# Nanobody substitutions against a Georgenia stress response protein

The target is an Asp23/Gls24 family envelope stress response protein from Georgenia.

Target sequence: MAEQRGAVRVTDRVVERIARTAVLQVDGVAPEGSTTGAIGGALGRTYPRVDCTVAGDHVRVSVEIEMLWPASAARVAREVQEAVADQLGRYAGLRADTVHVLVARVAAAAQEPRRVQ

Starting nanobody, numbered sequentially: QVQLQESGGGLVQAGGSLRLSCAASGSTFPFFMMGWYRQAPGKLRELVAAITKSGRAYYADSVKGRFTISRDNAKNTVYLQMNSLKAEDTAVYYCNAKAVEGFLLLDYWGQGTQVTVSS

Structure prediction before any mutation:
């Protein structure tokens, strides 16, 4: 973690945390997982996945989410984009030129357990 | 101080049902997510079910079709209806509530309630 004393400087990890919190509070995004069914035992495949690349006062963000049913993928993706851009602007002073959102999975509400991936 | 109190756990025969409740006190702000986790002996704590303010629910694969999560936003209370219980559902069940303050994610946890399913 970079220094936080006496200056307003944010590290890539803090930028990522701001973005991740913005993603998680959008209604329709599945919670940050601690699922026991981790694919191949690799915990890095849990959702959401957030990658931020900072260059100057600009940031590029890529987000992969699991979406909760029922919800529109277009609405959830748009709201994620808006929330991430807003929160990074507000709390990190970064301009989010690009926020890519991939809806990687859809969690069905309790209807067909065998179809959830 | 925010406190979560679970209730409704106990001993039940396989195939039976239980209803867990968790009430949050000491908070004047809404939780954007409430849910249930469980931990069996020798295992890691796992997410069982979660529900948003709008009522959208997430279920772990192991409980889909058998468990139903619901919430009462006015009472800051979340419920878990557990049907067709199996021995593998035996665990301590923990209530969780999530809030945001600024950009900080705040997690609140209950102390847990034991659910034991006998054959």
């Amino acid at each position: 973690m970079a220094e936080q004393r006496g200056a307003v400087r944010v590290t890539d990890r803090v930028v990522e945390r701001i973005a991740r919190t913005a993603v998680l509070q959008v209604d329709g995004v599945a919670p940050e997982g601690s699922t026991t069914g981790a694919i191949g035992g690799a915990l890095g495949r849990t959702y959401p996945r957030v990658d931020c690349t900072v260059a100057g006062d600009h940031v590029r963000v890529s987000v992969e989410i699991e979406m909760l049913w029922p919800a529109s993928a277009a609405r959830v993706a748009r709201e994620v984009q808006e929330a991430v851009a807003d929160q990074l602007g507000r709390y990190a002073g970064l301009r989010a030129d690009t926020v890519h959102v991939l809806v990687a999975r859809v969690a069905a509400a309790a209807q067909e357990p065998r179809r959830v991936q | 101080q925010v406190q979560l109190q679970e209730s409704g756990g106990g001993l039940v025969q396989a195939g039976g049902s239980l209803r867990l409740s968790c009430a949050a006190s000491g908070s004047t702000f809404p939780f954007f997510m409430m849910g249930w986790y469980r931990q069996a002996p020798g295992k890691l704590r796992e997410l069982v079910a979660a529900i948003t303010k709008s009522g959208r629910a997430y279920y772990a694969d192991s409980v889909k079709g058998r468990f139903t999560i619901s919430r009462d936003n006015a009472k800051n209370t979340v419920y878990l209806q557990m049907n067709s219980l199996k021995a593998e559902d035996t665990a301590v069940y923990y209530c969780n509530a999530k809030a945001v303050e600024g950009f900080l994610l705040l997690d609140y946890w209950g102390q847990g309630t034991q659910v034991t399913v006998s054959s």

Every structure and binding outcome here is a prediction, and none has been measured.

## p.Met33Glu and p.Arg56Asn

Each step is compared with the reference, the best design so far, initially the starting nanobody. Its Met33 (CDR1) rests on target Pro31. Its Arg56 (CDR2) forms a salt bridge with target Asp27, hydrogen-bonds to the Pro70 backbone, touches Leu68 and Ala71, and lies near the positive Arg75. Is binding predicted to be tighter or looser with both replaced?

Far looser. No reliable binding arrangement emerges. A charge beside nonpolar proline may be costly, but this step cannot separate the substitutions.

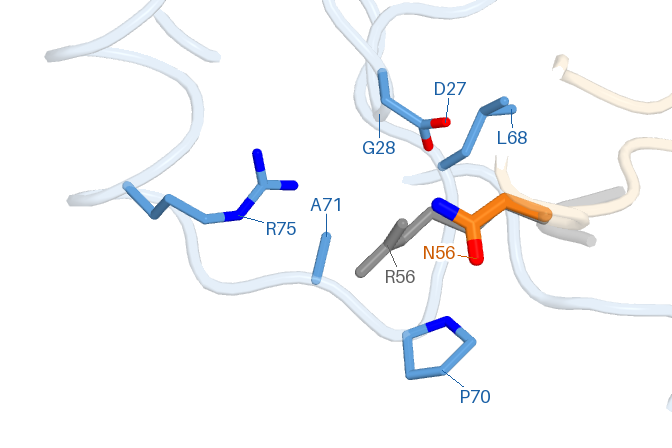
p.Arg56Asn overlaid on the earlier pose near Asp27 and Arg75, with the old side chain gray, the new orange and target residues blue. These views use one predicted model apiece and draw its polar contacts as dashes; the text counts only contacts that most of the models share.

## p.Arg56Lys and p.Val100Ser

Arg56 pairs with target Asp27, while Val100 (CDR3) lies against target Thr21 and Gln25. Do these substitutions help or hurt predicted binding?

They hurt. Lys56 keeps the salt bridge but loses arginine's other contacts, and Ser100 trades packing for a hydrogen bond to target Gln25. The binder shifts, weakening its hold on Asp27 through Thr52 and Ser54. Either substitution could be responsible.

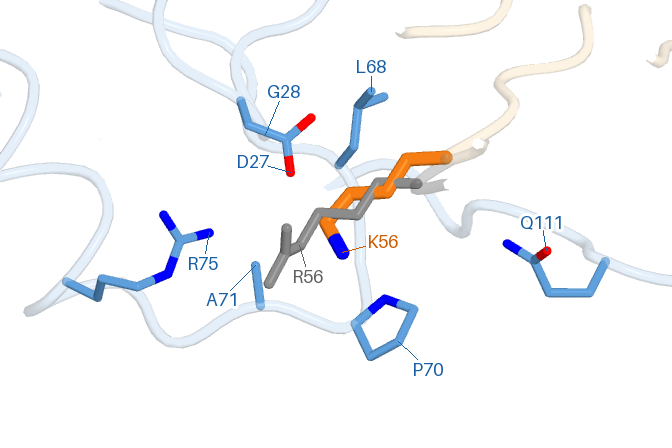
p.Arg56Lys near target Asp27, Leu68 and Arg75.

## p.Met33Tyr and p.Phe103Ile

Met33 touches target Pro31. Phe103 (CDR3) sits against target Ile18 and Tyr91, with a backbone hydrogen bond to Thr21. What is the predicted verdict: help, hindrance or neither?

A large hindrance. Both new residues keep their packing partners, but the pose moves and the Thr21 bond disappears. Altered shape at either position may be the cause.

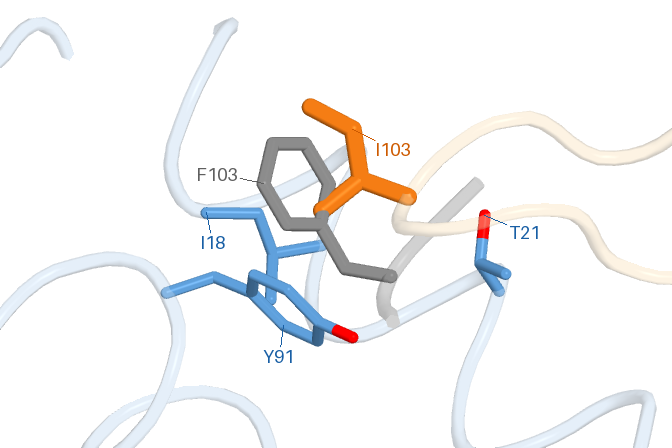
p.Phe103Ile near target Ile18, Thr21 and Tyr91.

## p.Thr52Ser

Thr52 (CDR2) both touches and hydrogen-bonds to target Asp27. How does serine affect the computed favourability of binding?

It is essentially unaffected. Ser52 keeps the hydrogen bond, though the packing goes, as does binder Ser54's backbone bond to Asp27. Threonine's methyl seems dispensable. The reference keeps Thr52.

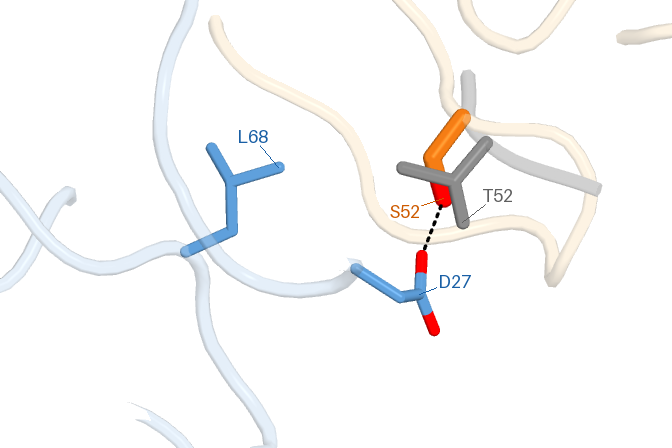
p.Thr52Ser near target Asp27 and Leu68.

## p.Met33Leu and p.Val100Ile

Met33 contacts target Pro31, and Val100 contacts target Thr21 and Gln25. Should we expect tighter or looser binding?

Far looser in the prediction, which finds no trustworthy pose. Both substitutions stay hydrophobic, so shape may matter, but there are no dependable contacts to explain the loss.

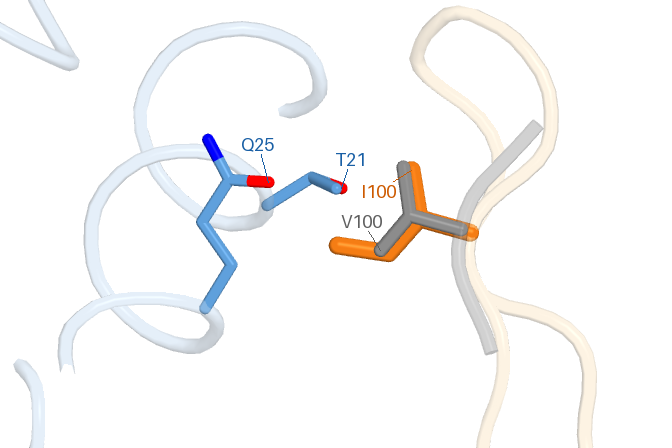
p.Val100Ile near target Thr21 and Gln25.

## p.Phe32Tyr

Phe32 (CDR1) leans on target Gln25. Does adding a hydroxyl help or hurt in the model?

It hurts. Tyr32 also reaches target Leu24, and binder Leu47 and Leu105 gain contacts, but the pose shifts and Arg56 leaves target Leu68. Accommodating the hydroxyl may pull the binder out of a better fit.

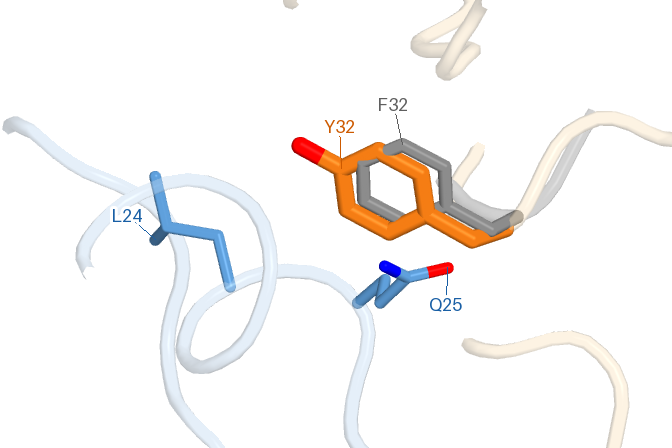
p.Phe32Tyr near target Leu24 and Gln25.

## p.Thr52Tyr

Thr52 meets only Asp27 on the target. Is a large aromatic here a predicted help, a hindrance or neither?

Neither, really. Tyr52 hydrogen-bonds to the backbone of target Leu24, Val26 and Val29 and packs more widely, reaching Leu68. However, the binder moves, losing the Ser54 backbone bond to target Asp27 and the Arg56 bond to target Pro70. Gains and losses apparently cancel, and Thr52 stays.

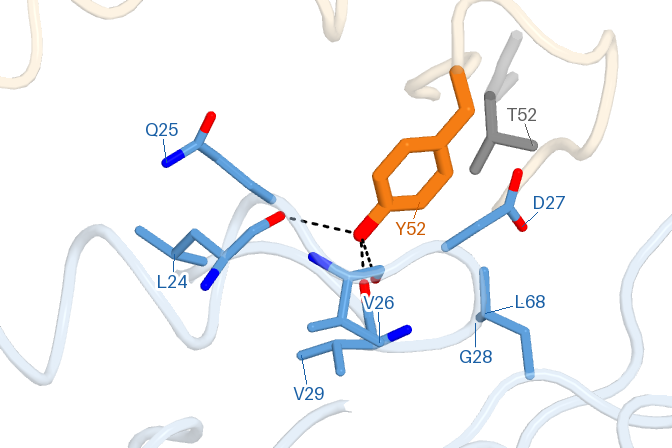
p.Thr52Tyr near target Leu24, Val26, Asp27 and Val29.

## p.Met33His

Met33 lies against target Pro31. What does histidine do to the computed favourability of binding?

It goes down sharply, leaving no credible pose. A rigid, polar ring probably suits this spot less well than flexible, nonpolar methionine.

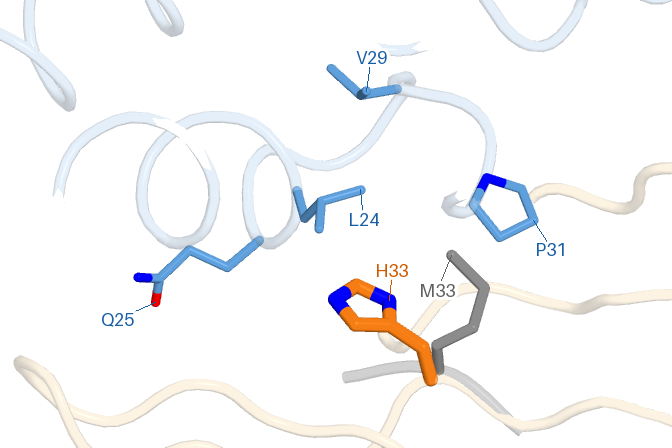
p.Met33His overlaid on the earlier pose near target Val29 and Pro31.

## p.Arg56Asn

Arg56 pairs with target Asp27 and contacts Leu68, Pro70 and Ala71, close to Arg75. Is modelled binding tighter or looser with asparagine alone?

Tighter, and this becomes the reference. Asn56 touches only target Leu68. Relieving repulsion from Arg75 plausibly outweighs losing the salt bridge. The result also points to Glu33 as the trouble in the first step.

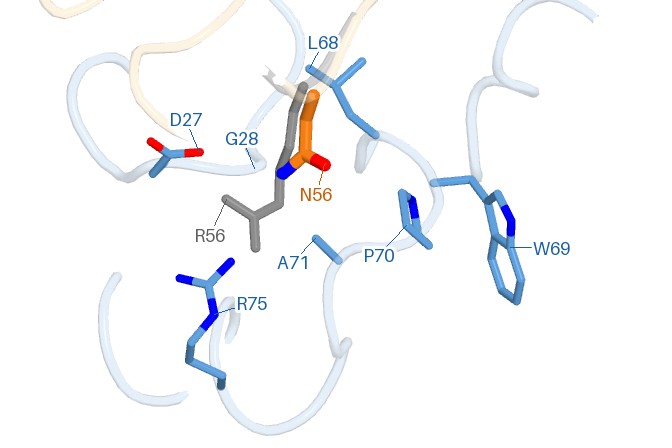
p.Arg56Asn near target Asp27, Leu68 and Arg75.

## p.Met33Leu and p.Ser54Arg

Met33 touches target Pro31, while Ser54 (CDR2) hydrogen-bonds to target Asp27 through both backbone and side chain. Does this pair help or hurt predicted binding?

It hurts. Leu33 still meets Pro31. Arg54 keeps the backbone bond, loses the side-chain bond and presses against target Asp27 and Arg75. Charge repulsion is a plausible cause, though leucine may contribute.

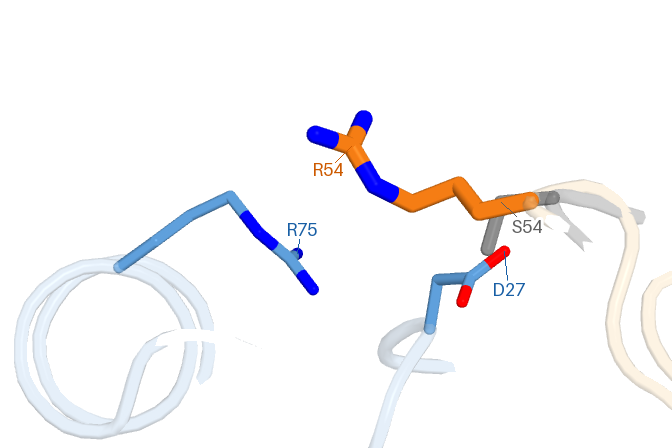
p.Ser54Arg near target Asp27 and Arg75.

## p.Tyr59Leu and p.Phe103Ile

Tyr59 (CDR2) touches target Ala110. Phe103 now contacts target Arg17 as well as Ile18, Tyr91 and Thr21. What is the computed verdict on replacing both rings?

A hindrance. Leu59 retains Ala110, but Ile103 loses Arg17 and the backbone bond to Thr21. The smaller side chain may cover this helical surface less well, although it is never tested alone.

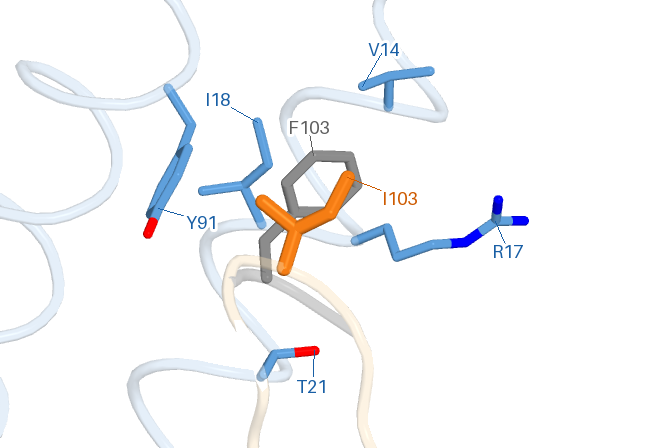
p.Phe103Ile near target Arg17, Ile18, Thr21 and Tyr91.

## p.Thr52Ser and p.Asn56Leu

Thr52 bonds to target Asp27, and Asn56 touches target Leu68. How does the predicted favourability of binding respond?

It goes up, and both substitutions enter the reference. Ser52 keeps its hydrogen bond and Leu56 packs against target Leu68 and Pro70, while binder Met33 leaves target Pro31. Serine alone was neutral earlier, which suggests that leucine's nonpolar fit brings the gain, but leucine is not tested separately.

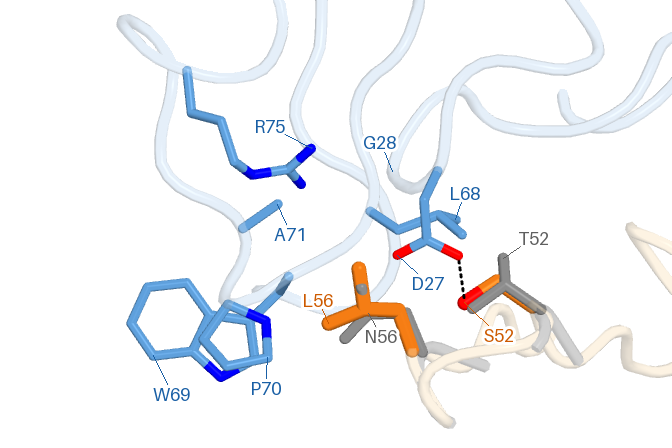
p.Asn56Leu and p.Thr52Ser near target Asp27, Leu68 and Pro70.

## p.Tyr58Glu

Tyr58 (CDR2) lies across target Leu68 and Ala107. Does the model give tighter or looser binding with glutamate?

Looser. Glu58 keeps both contacts and hydrogen-bonds to target Ser34, while binder Met33 and Leu56 gain packing. But its negative charge sits near target Glu66, which probably outweighs those gains.

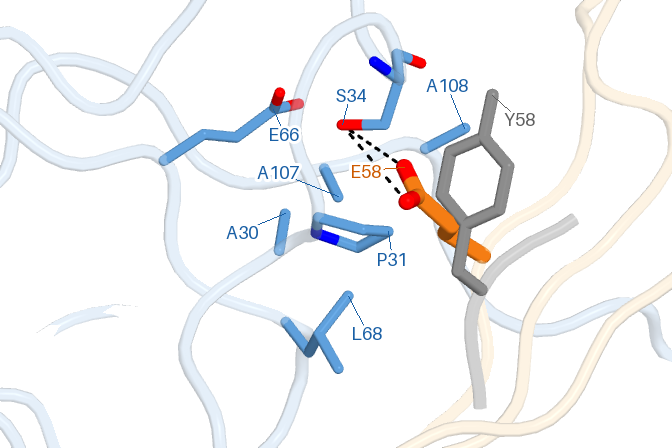
p.Tyr58Glu near target Ser34, Glu66, Leu68 and Ala107.

## p.Ser54Thr

Ser54 holds target Asp27 through backbone and side chain. Is an extra methyl expected to help or hurt binding?

Neither. Thr54 keeps a side-chain bond and adds packing on Asp27, seemingly offsetting the lost backbone bonds from binder positions 53 and 54. The reference keeps serine.

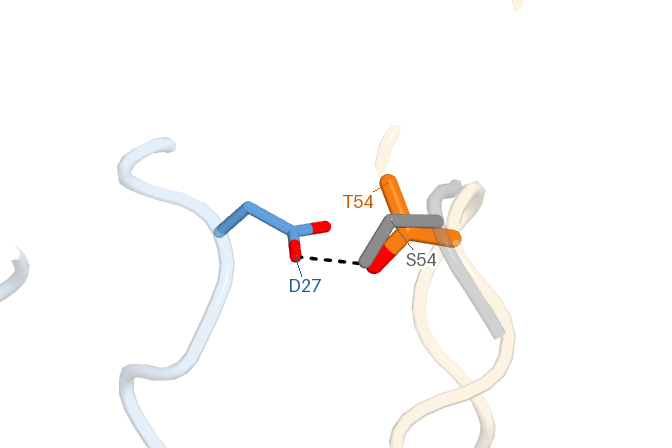
p.Ser54Thr beside target Asp27.

## p.Ser54Gln

Again the starting point is Ser54, hydrogen-bonded to target Asp27. Is glutamine a predicted help, a hindrance or neither?

A hindrance. Gln54 merely touches Asp27, and binder Lys53 loses its backbone bond too. Together with the threonine result, this suggests that a short hydroxyl side chain has the appropriate reach.

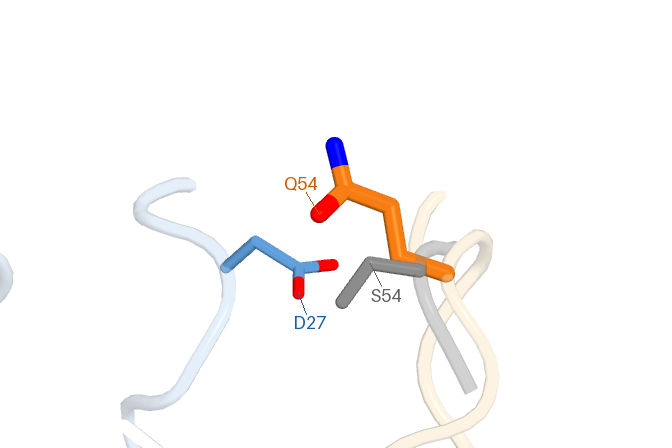
p.Ser54Gln beside target Asp27.

## p.Ser52Tyr

Ser52 hydrogen-bonds to target Asp27. How does tyrosine affect the computed favourability of binding in this reference?

It goes down. Tyr52 again bonds to the backbone of target Leu24, Val26 and Val29, and again the pose shifts. Binder Met33 regains its contact, but Phe32, Lys53 and Tyr58 lose theirs with target Leu24, Asp27 and Ala107, respectively. Tyrosine was neutral earlier, so its cost seems to depend on the fit it disturbs.

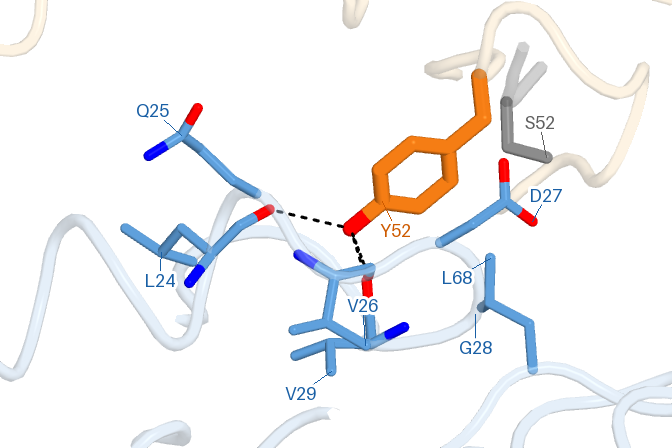
p.Ser52Tyr near target Leu24, Val26, Asp27 and Val29.

## p.Leu104Glu and p.Leu105His

In CDR3, Leu104 only grazes target Arg17 and Thr21, and Leu105 brushes target Thr21 and Leu24. Is predicted binding tighter or looser with polar replacements?

Far looser, with no convincing pose. Such light contacts do not explain the loss. One or both leucines may support the loop that presents Phe103.

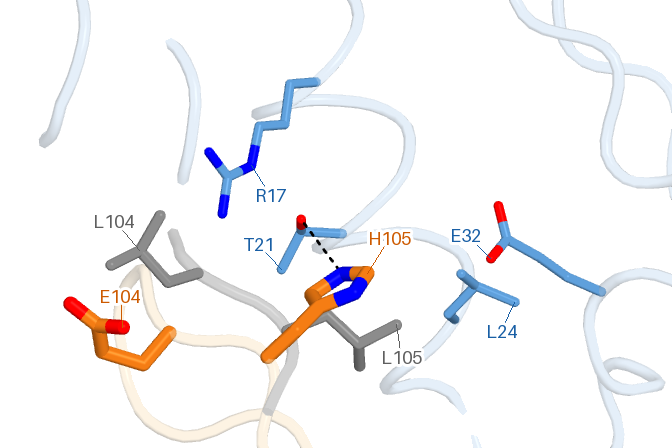
p.Leu104Glu and p.Leu105His near target Arg17, Thr21 and Leu24.

## The resulting design

The best design carries p.Thr52Ser and p.Arg56Leu relative to the start. Its predicted binding is far better, and its interface is modelled with confidence.

Final sequence: QVQLQESGGGLVQAGGSLRLSCAASGSTFPFFMMGWYRQAPGKLRELVAAISKSGLAYYADSVKGRFTISRDNAKNTVYLQMNSLKAEDTAVYYCNAKAVEGFLLLDYWGQGTQVTVSS

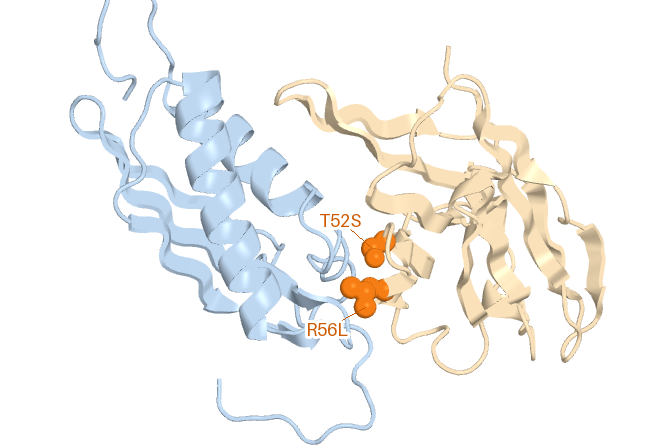
The final complex, with the target pale blue, the binder pale orange and changed side chains as orange spheres.

## What this target wants

Around target Asp27, the predictions favor small hydroxyl side chains at binder positions 52 and 54, supported by backbone bonds from 53 and 54. Beside target Leu68 and Pro70, they favor an uncharged residue at 56, with leucine in the best design, and Tyr58 reaching toward Ala107.

On the target's helices, they favor keeping binder Phe103 against Val14, Arg17, Ile18 and Tyr91, Val100 against Thr21 and Gln25, and Phe32 against Leu24 and Gln25. Framework Leu47 covers target Pro31. Binder Met33 and the Leu104–Leu105 pair are best retained despite little final contact, though several of these preferences rest on paired substitutions.

The predictions discourage positive charge near target Arg75, negative charge near target Glu66, polar replacements for binder Met33, and bulk that adds contacts at the price of shifting the whole binder.